User: The target is an SGNH hydrolase-type esterase domain-containing protein from Halodesulfovibrio.

Target sequence: MKTFFFFGDSLTLGVNDPSLSGWIGQLSVISGVPVPPSTFYNMGARKHSSLAIAKRWKQEVEARLIPESDPRLLFCFGVVDMAAPAGVQTVSIEDSINAARTILVDAVETYGKSNIVMVSPFPVVDITHRERIGKLSAAYLDMCADYDIPYVDVFTRLEHHEPYLNTLSDGIHPDKDGNALIANALHEHEHIVLWMNS

Starting antibody Fv, numbered sequentially along each chain: VH: QVQLQESGPGLVKPSQTLSLSCTVSGGSIIDEEVLWSWIRQYPGKGLEWIGYITYNGRTIYNPSLKSRITISQHTSENQFSLKLNSVTVADTAVYYCARVSYISEFSVAIDIWGQGTMVTVSS VL: QSVLTQPPSASGSPGQSVTISCTGTSSDPSFGFYVSWYQHHPGKAPKLIISEVNKRPSGVPDRFSGSKSGNTASLTVSGLQAEDEAEYYCSSHFSSDPGVFGGGTKLTVL

A model of the two together, with the target as the first chain:
């Protein structure tokens, strides 16, 4: 029984989407993965940095496993890490990379490399915040490459995509249409197709 | 209820250091959910951010003033302070201390202001 | 460099609506997403009226509302009352600065 766990922050949770599906719900539909028997867990949480996710992800997966589970884990975070309210950056790039490395290495060791994927954080409207996210995504890509972990770059596709950026009514969170653009971008990516179907 | 009170001399001579203190009551200056700030208002003019200090002592200063500013915590007195070096008549203003709250993980706003203290720089 | 421009004055009669604008002079598309509004009566401490464009703190009357269009944020005071006579300041934070204030708008009732 394929059991998908999507970890992230408020963008993974889908807070600006009144349907409550977010991009996870849309991805599950367009993927054609049968439900039942497959299970999709949205593990997004408001305000969560990489440091917060590192503290909860493993216990939260374990709490939801049954003997029939075939667990598949996706990690998508970093928008909160690169926020700098009042000029005070929430998490340094170095600390964010270290948290992501710790999560991914443990996830691969516990559940197997073919079951783990990392997705880039998404762009925001604030140009300086977006640029920090881009630098973080490049660093995540390099770190994932060092450990042979699949990295799915959605940031580059969406970074200057006005239809996507226009869905960010608060400058941060996509609405239903923005979530559709994310889901379609993910569905077209070979690592996502392999991760969902293998 | 959190309250803020500015204290310090109302008159400072040119080239001296302006020193102000802000006493926090009803809350703690090491509260991780807030920032502490100094703001000033020139006579007949608008407001200007001076800087912030975090619960763990990290400072963010207005670039136009940063060479002259020091903002410090004084945890045992539940106070934070402003020092502005080498003052001139142009530094004459009402000085406010303030509490800055996170409205979200992406933004802040000043939710509590002190009453302000007038500082005059003159010979 | 980002600058916030407000009209120096605004006026309205009791019961009417008044809108005060706050316009960024930068081409930065992120302008206005983090706008706050402060009310300042002479001799009193300033008071937060609106945060994050349109969020009203507890205890602020619902006749105060905020909005944004492009690089312009607006504070609207409906059902204008005599006690609304004050100076109003917008403020915004950009990731490169700790924050900026607009020049202020003196609202006169009558």
């Amino acid at each position: 029984m394929k059991t998908f766990f999507f970890f992230g922050d408020s963008l993974t949770l889908g807070v600006n989407d009144p349907s409550l599906s977010g991009w996870i719900g849309q991805l599950s539909v367009i993927s054609g993965v049968p439900v039942p028997p497959s299970t999709f867990y949205n593990m997004g949480a408001r305000k969560h940095s990489s440091l917060a996710i590192a503290k909860r992800w493993k216990q939260e997966v374990e709490a939801r496993l049954i003997p029939e589970s075939d667990p598949r884990l996706l990690f998508c975070f970093g928008v909160v890490d690169m926020a700098a309210p009042a000029g005070v950056q929430t998490v340094s790039i170095e600390d964010s990379i270290n948290a992501a490395r710790t999560i991914l290495v443990d996830a691969v060791e516990t559940y197997g490399k073919s079951n783990i994927v990392m997705v880039s954080p998404f762009p925001v409207v604030d140009i300086t915040h977006r640029e920090r996210i881009g630098k973080l995504s490049a660093a995540y890509l390099d770190m994932c490459a060092d450990y042979d972990i699949p990295y799915v770059d959605v940031f580059t596709r969406l970074e200057h995509h006005e239809p996507y950026l226009n869905t960010l009514s608060d400058g941060i969170h996509p609405d239903k249409d923005g979530n559709a653009l994310i889901a379609n971008a993910l569905h077209e990516h070979e690592h996502i197709v392999l991760w969902m179907n293998s | 209820q959190v309250q803020l009170q500015e204290s310090g001399p109302g008159l400072v001579k040119p080239s001296q250091t302006l020193s102000l203190s802000c006493t926090v009551s009803g809350g703690s200056i090491i509260d991780e959910e807030v920032l502490w700030s100094w703001i000033r208002q020139y006579p007949g003019k608008g407001l200007e951010w001076i800087g912030y200090i975090t619960y763990n002592g990290r400072t963010i200063y207005n670039p136009s003033l940063k060479s002259r500013i020091t903002i410090s915590q004084h945890t045992s007195e539940n106070q934070f302070s402003l020092k502005l070096n080498s003052v001139t008549v142009a530094d004459t203003a009402v000085y406010y201390c303030a509490r800055v709250s996170y409205i979200s993980e992406f933004s802040v706003a000043i939710d509590i202001w002190g009453q302000g203290t007038m500082v005059t720089v003159s010979s | 460099q980002s600058v916030l421009t407000q009209p120096p004055s605004a006026s309205g009669s009791p019961g009417q609506s008044v809108t005060i604008s706050c316009t960024g002079t930068s081409s930065d598309p992120s302008f206005g997403f983090y706008v706050s509004w402060y009310q300042h009566h002479p001799g009193k401490a300033p008071k937060l009226i609106i945060s994050e464009v349109n969020k009203r703190p507890s205890g602020v009357p619902d006749r105060f509302s905020g909005s944004k269009s492009g690089n312009t944020a607006s504070l609207t005071v409906s059902g204008l009352q005599a006690e609304d006579e004050a100076e109003y300041y917008c403020s915004s934070h950009f990731s490169s600065d700790p924050g900026v204030f607009g020049g202020g708008t003196k609202l006169t009732v009558l």

Model: Every structure and effect here comes from computed predictions, and none is measured.

User: Should I expect VH R58K + VL F33H to leave binding intact, or change it?

Model: Leave it about intact, by prediction. In CDR-H2, VH Arg58 rests against target Val88, a contact lysine does not hold. In CDR-L1, VL Phe33 lies against target Val125, Asp170 and Gly171. Histidine gives up Val125 but hydrogen-bonds to the Gly171 backbone, which may offset the losses. The starting design remains the baseline.

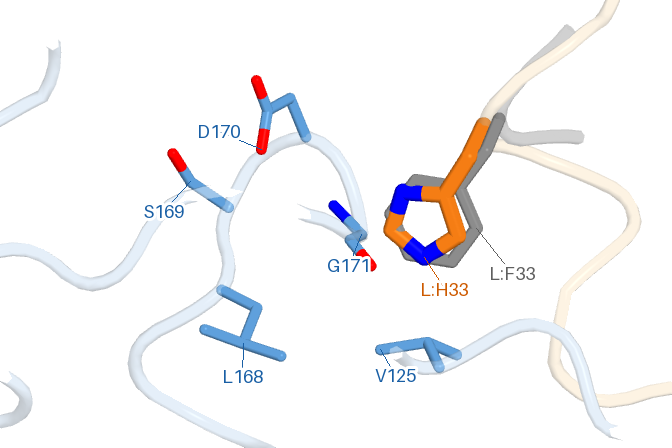
VL F33H near target Val125, Asp170 and Gly171, with the old side chain gray, the new one orange and target residues blue. Only one of the repeated predictions is pictured each time, with dashes for its possible hydrogen bonds; the text goes by what most predictions agree on, which may be fewer bonds.

User: Is VH S107G + VH V108I + VL F33S likely to hurt the interaction?

Model: Yes, the predicted loss is large. In CDR-H3, VH position 107 only grazes target Pro85 as either residue, while VH Ile108 keeps target Ala86 but loses valine's contact with Pro85. VL Ser33 hydrogen-bonds to the backbone of target Asp170, yet cannot cover the surface the ring did. Lost nonpolar contact and a glycine-loosened loop could both contribute.

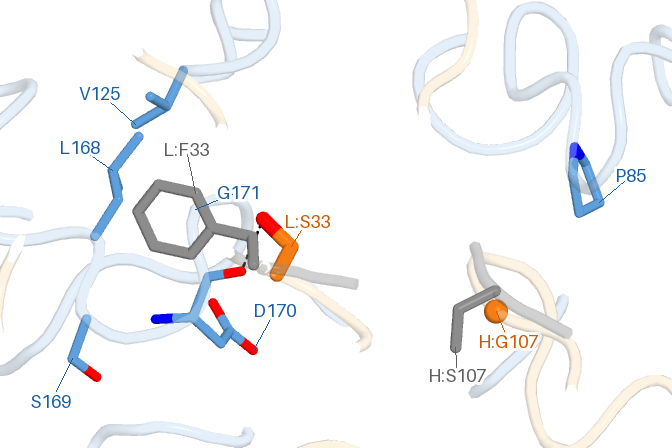
VL F33S and VH S107G with target Pro85, Val125, Asp170 and Gly171.

User: Does VH Y102V + VL P29V make this a weaker binder?

Model: Yes, it is predicted to be much weaker. VH Tyr102 in CDR-H3 lies against target Pro85, a favorable pairing of rings that the shorter valine loses. VL Val29 still meets target Val125, though removing proline may relax CDR-L1. Either change could be responsible.

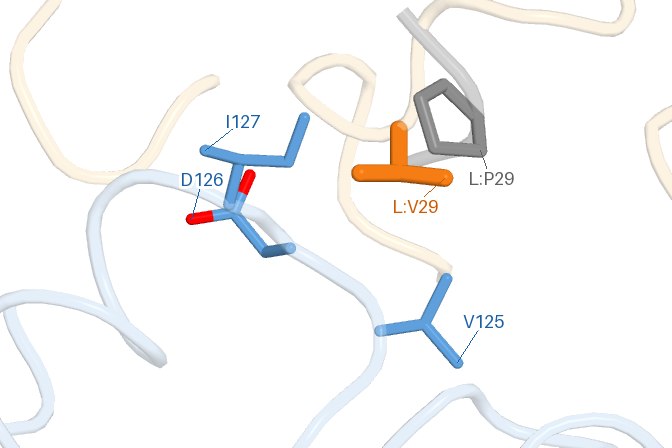
VL P29V beside target Val125, Asp126 and Ile127.

User: What should I expect from VH T54F + VL F33H + VL H93E?

Model: About the same predicted binding, so the baseline stays. In CDR-H2, VH Phe54 keeps threonine's contact with target Val88 and adds Ala86. VL His33 hydrogen-bonds to the backbone of target Asp170 and Gly171, while VL Glu93 in CDR-L3, like the histidine before it, only brushes the target's Ala86 loop. VH Val108 loses target Pro85, so gains and losses may cancel.

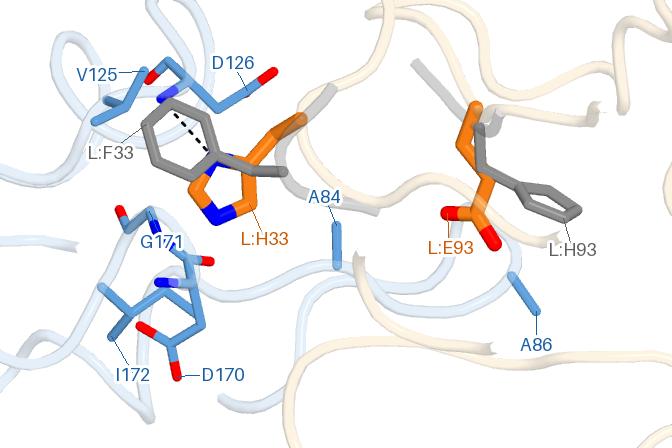
VL F33H and VL H93E near target Ala86, Asp170 and Gly171, with the old binder laid onto the new pose.

User: Would VH F106L + VH V108Y + VL P29S hurt the interaction?

Model: Yes, badly, according to the model, which cannot place this variant reliably. In the baseline, VH Phe106 in CDR-H3 nestles among target Val79, Val80, Ala83, His129 and Ile172. Leucine may underfill that largely hydrophobic patch, tyrosine may crowd target Pro85 and Ala86, and serine offers target Val125 less nonpolar surface. Without a dependable pose, these are guesses.

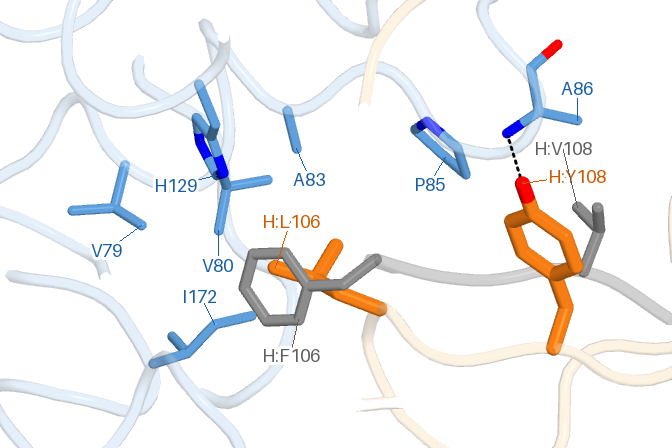
VH F106L and VH V108Y with target Val79, Val80, Pro85, Ala86 and Ile172.

User: Is binding weaker with VH I60V + VH Y102N + VH E105L?

Model: Yes, far weaker in the prediction, and the pose is too uncertain to read. In the baseline, VH Glu105 in CDR-H3 hydrogen-bonds to the backbone of target Lys47, which leucine's side chain cannot do. Asparagine removes the ring facing target Pro85, and valine shortens the CDR-H2 residue touching target Gly87 and Val88. This step cannot separate their effects.

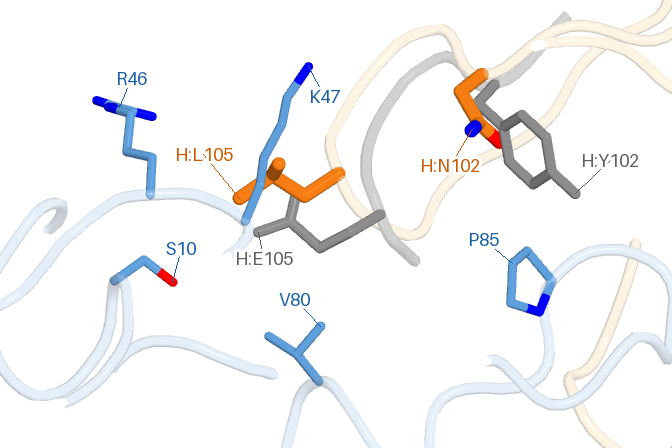
VH E105L and VH Y102N near target Lys47, Val80 and Pro85, with the variant laid onto the earlier design's pose.

User: Does VL S30D + VL F33W + VL Y34I leave binding intact?

Model: No, predicted binding falls. Within CDR-L1, VL Trp33 keeps phenylalanine's contacts, but VL Ile34 loses tyrosine's faint touch on target Ile172. VL Ser30 sits against target Asp126, whereas aspartate meets Ile127 instead. Repulsion between the aspartates is a plausible cause, though it is not isolated.

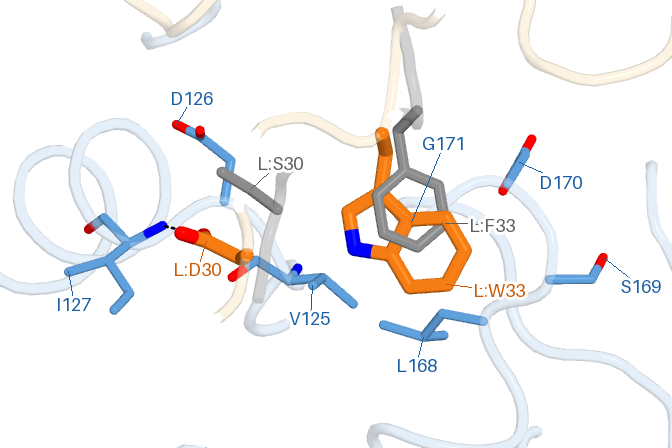
VL F33W and VL S30D with target Val125, Asp126, Ile127 and Asp170.

User: Is VH E105Q + VL F33L likely to do harm?

Model: Yes, it likely weakens binding. VH Gln105 still touches target Lys47 and Val80, but loses the backbone hydrogen bond and the negative charge beside that lysine. VL Leu33 holds target Val125 while letting go of Asp170 and Gly171. Both changes remove interactions, so either may carry the cost.

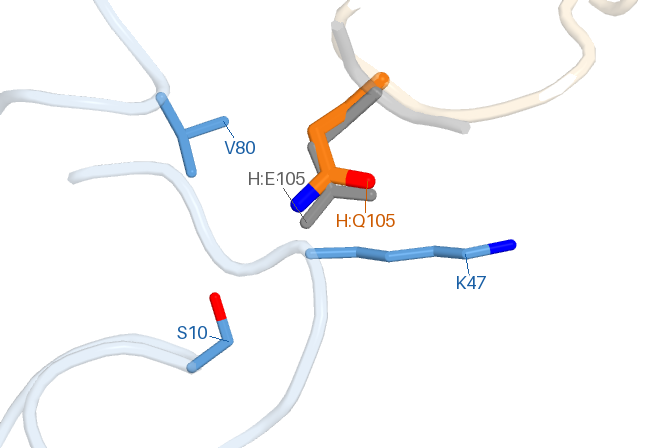
VH E105Q beside target Ser10, Lys47 and Val80.

User: Does VH I103L + VL F94L make it a weaker binder?

Model: No, predicted binding is essentially unchanged, and the baseline stands. Neither position, in CDR-H3 and CDR-L3 respectively, engages the target consistently before or after, which probably explains the tolerance. Elsewhere, VL Phe33 gains target Ser169 and VH Thr54 loses target Val88.

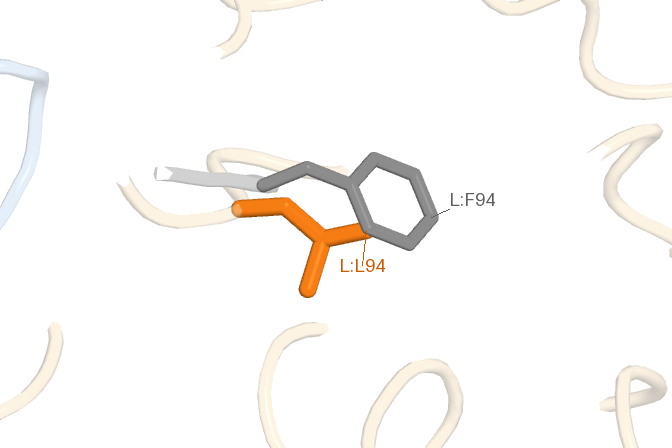
VL F94L, with no target residue close enough to be drawn.

User: Should I expect VH E105S + VH V108P to change binding?

Model: Yes, the prediction is much worse, with no trustworthy placement of the binder. Serine is probably too short to span target Lys47 and Val80 as glutamate does. Proline constrains the backbone and could reshape CDR-H3 where valine meets target Pro85 and Ala86. Both ideas rest on the baseline structure alone.

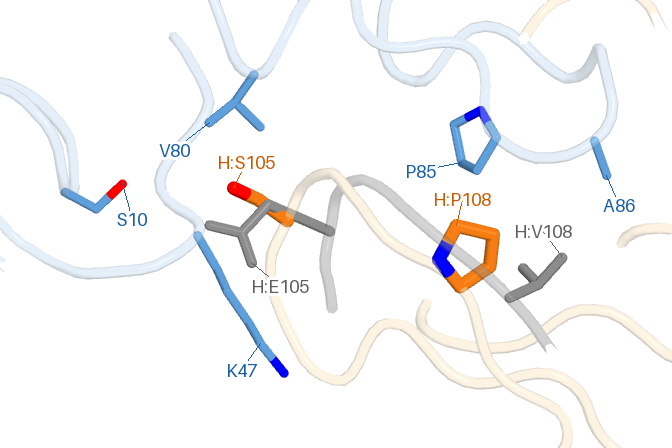
VH E105S and VH V108P with target Lys47, Val80, Pro85 and Ala86.

User: Would VH E105D + VL F33M hurt the interaction?

Model: Yes, the model predicts a steep drop. VH Asp105 keeps the charge and still touches target Lys47, but hydrogen-bonds to target Ser10 instead of the Lys47 backbone and loses Val80. VL Met33 retains only target Gly171. Charge alone may therefore be insufficient at VH 105, though the methionine clouds that reading.

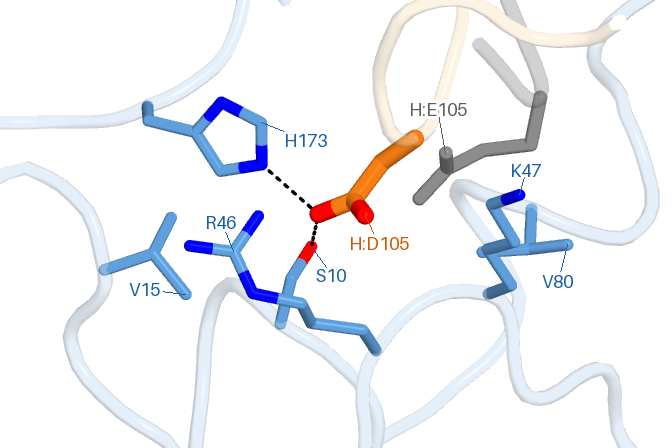
VH E105D among target Ser10, Lys47 and Val80.

User: Does VH F106D + VH S107R weaken binding?

Model: Yes, it is predicted to be weaker. Aspartate abandons the hydrophobic contacts of VH Phe106 and brings a negative charge near target Asp126, while VH Glu105 loses its bond to target Lys47. VH Arg107 reaches much farther than serine, touching target Ile172 and hydrogen-bonding to the Asp170 backbone, which may cushion the loss.

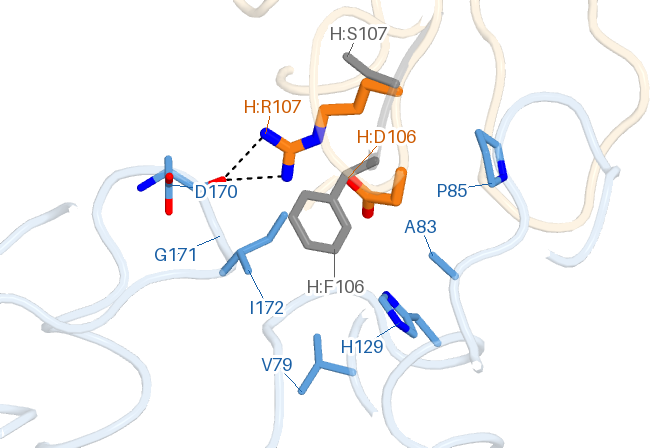
VH F106D and VH S107R with target Val79, His129, Asp170 and Ile172.

User: Will binding stay intact with VH F106L + VL D28T + VL S95G?

Model: No, it is predicted to fall sharply, and the model settles on no reliable arrangement. VL Asp28 in CDR-L1 has no regular target partner, but glycine removes the CDR-L3 hydroxyl that bonds to target Asp126. Both steps containing VH F106L leave the pose uncertain, suggesting the ring matters, although neither tests it alone.

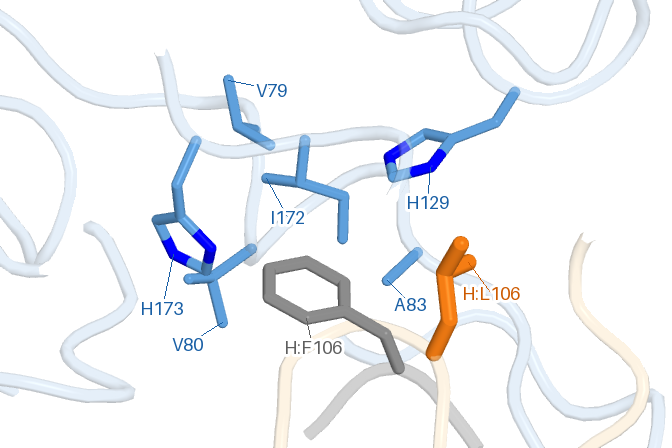
VH F106L amid target Val79, Val80, Ala83, His129 and Ile172.

User: Is VL F33L + VL S95P likely to hurt?

Model: No, the interaction probably stays about the same, and the baseline is kept. VL Leu33 now holds target Asp170 and Gly171 but not Val125. VL Pro95 trades serine's hydrogen bond to target Asp126 and contact with Thr128 for a backbone bond with Ala84, while VL Ser30 picks up a bond to Asp126. Leucine is thus tolerable here, which points tentatively to VH E105Q in their earlier pairing.

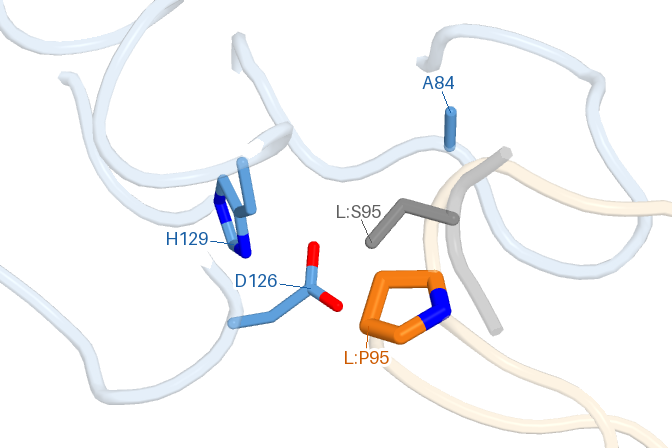
VL S95P near target Ala84, Asp126 and His129, with the old binder laid onto the new pose.

User: Does VH T54F + VH R58K + VL G32L make a weaker binder?

Model: No, a stronger one by prediction, and it becomes the baseline. VH Phe54 spreads across target Ala86 and Val88, nonpolar partners suited to its ring, and VH Lys58 keeps Val88, though VH Val108 loses Ala86. Like glycine, VL Leu32 makes no lasting target contact, but VL Lys68 gains a hydrogen bond to the backbone of target Ser169. Both VH changes appeared in neutral steps, so leucine may help indirectly by shaping CDR-L1, or the combination may matter.

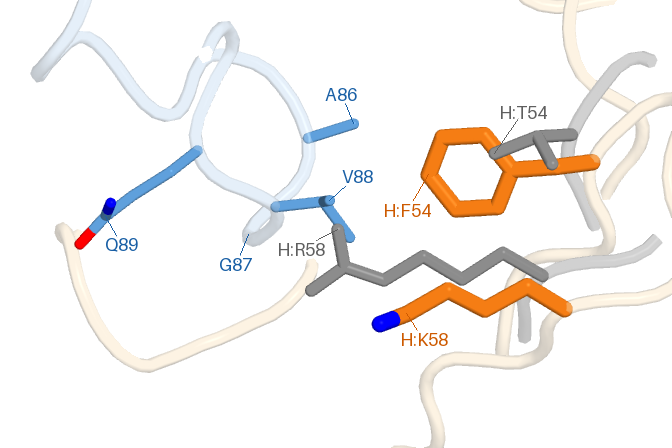
VH T54F and VH R58K beside target Ala86, Gly87 and Val88.

User: What should I expect from VH I60V + VL H93E on that baseline?

Model: Better predicted binding, so both changes carry forward. VL His93 only skims target Pro85, whereas glutamate accepts a hydrogen bond from the Ala86 backbone. VH Val60 eases away from target Val88, VL Pro98 settles against target Ala86 and Gly87, and VH Val108 regains Ala86. This seems to outweigh VH Phe54 losing target Ala86 and VL Ser95 losing its bond to target Asp126. VL H93E made no such bond in its earlier, neutral step, so context appears important.

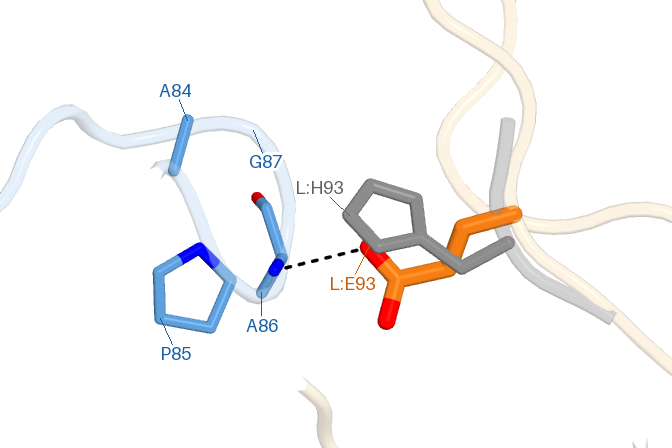
VL H93E beside target Ala84, Pro85, Ala86 and Gly87.

User: Would VL F33Y + VL E93F hurt the interaction?

Model: Yes, predicted binding weakens, so the baseline stays. VL Tyr33 keeps phenylalanine's contacts and adds target Ser169. VL Phe93 cannot make glutamate's hydrogen bond to target Ala86, and VL Pro98 comes away from that loop. VL Ser95 regains its bond to target Asp126 but loses Thr128. Losing the glutamate looks the likelier cause, though it is not tested alone.

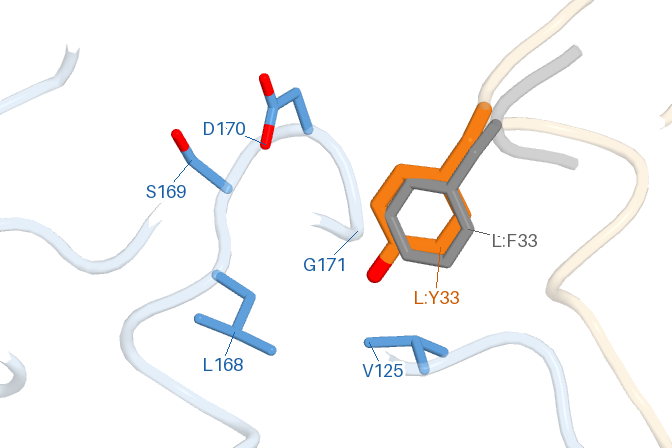
VL F33Y with target Val125, Ser169, Asp170 and Gly171.

User: Which design is best overall?

Model: The one carrying VH T54F + VH R58K + VH I60V + VL G32L + VL H93E. Its modelled interface is confident, and it is predicted to bind far better than the start.

Its sequence is: VH: QVQLQESGPGLVKPSQTLSLSCTVSGGSIIDEEVLWSWIRQYPGKGLEWIGYIFYNGKTVYNPSLKSRITISQHTSENQFSLKLNSVTVADTAVYYCARVSYISEFSVAIDIWGQGTMVTVSS VL: QSVLTQPPSASGSPGQSVTISCTGTSSDPSFLFYVSWYQHHPGKAPKLIISEVNKRPSGVPDRFSGSKSGNTASLTVSGLQAEDEAEYYCSSEFSSDPGVFGGGTKLTVL

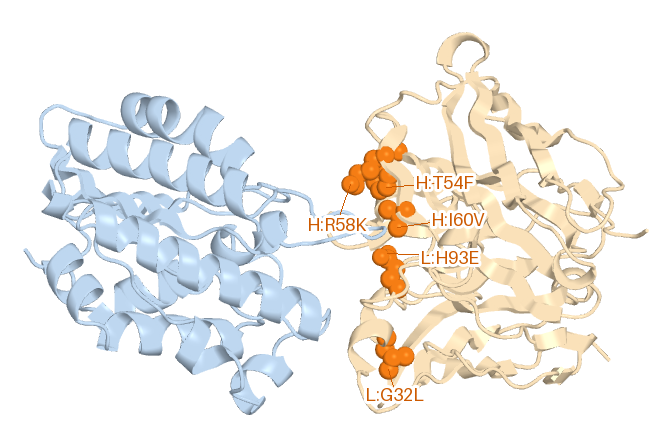
The whole final complex, with the target pale blue, the binder pale orange and side chains that differ from the start as orange spheres.

User: What does this target want from a binder?

Model: Allowing that every step combines changes, the predictions favor keeping CDR-H3's contacts: aromatic VH Phe106 against target Val79, Ala83, His129 and Ile172, long acidic VH Glu105 at the target Lys47 backbone, VH Tyr102 against target Pro85, and compact VH Val108 beside target Ala86.

They also favor enclosing the target loop from Ala86 to Val88, with VH Tyr52, VH Phe54, VH Lys58 and VL Pro98 supplying contact surface and VL Glu93 accepting a backbone hydrogen bond. The best design pairs these with the smaller VH Val60 and with VL Leu32, whose role is uncertain. VL position 33, facing target Val125, Asp170 and Gly171, is more forgiving: phenylalanine serves, and histidine or leucine can be tolerated.

The predictions argue against shortening or neutralizing VH Glu105, removing the rings at VH 102 and 106, replacing VL Glu93 with a bulky hydrophobe, or adding negative charge near target Asp126, which VL Asp28 already approaches.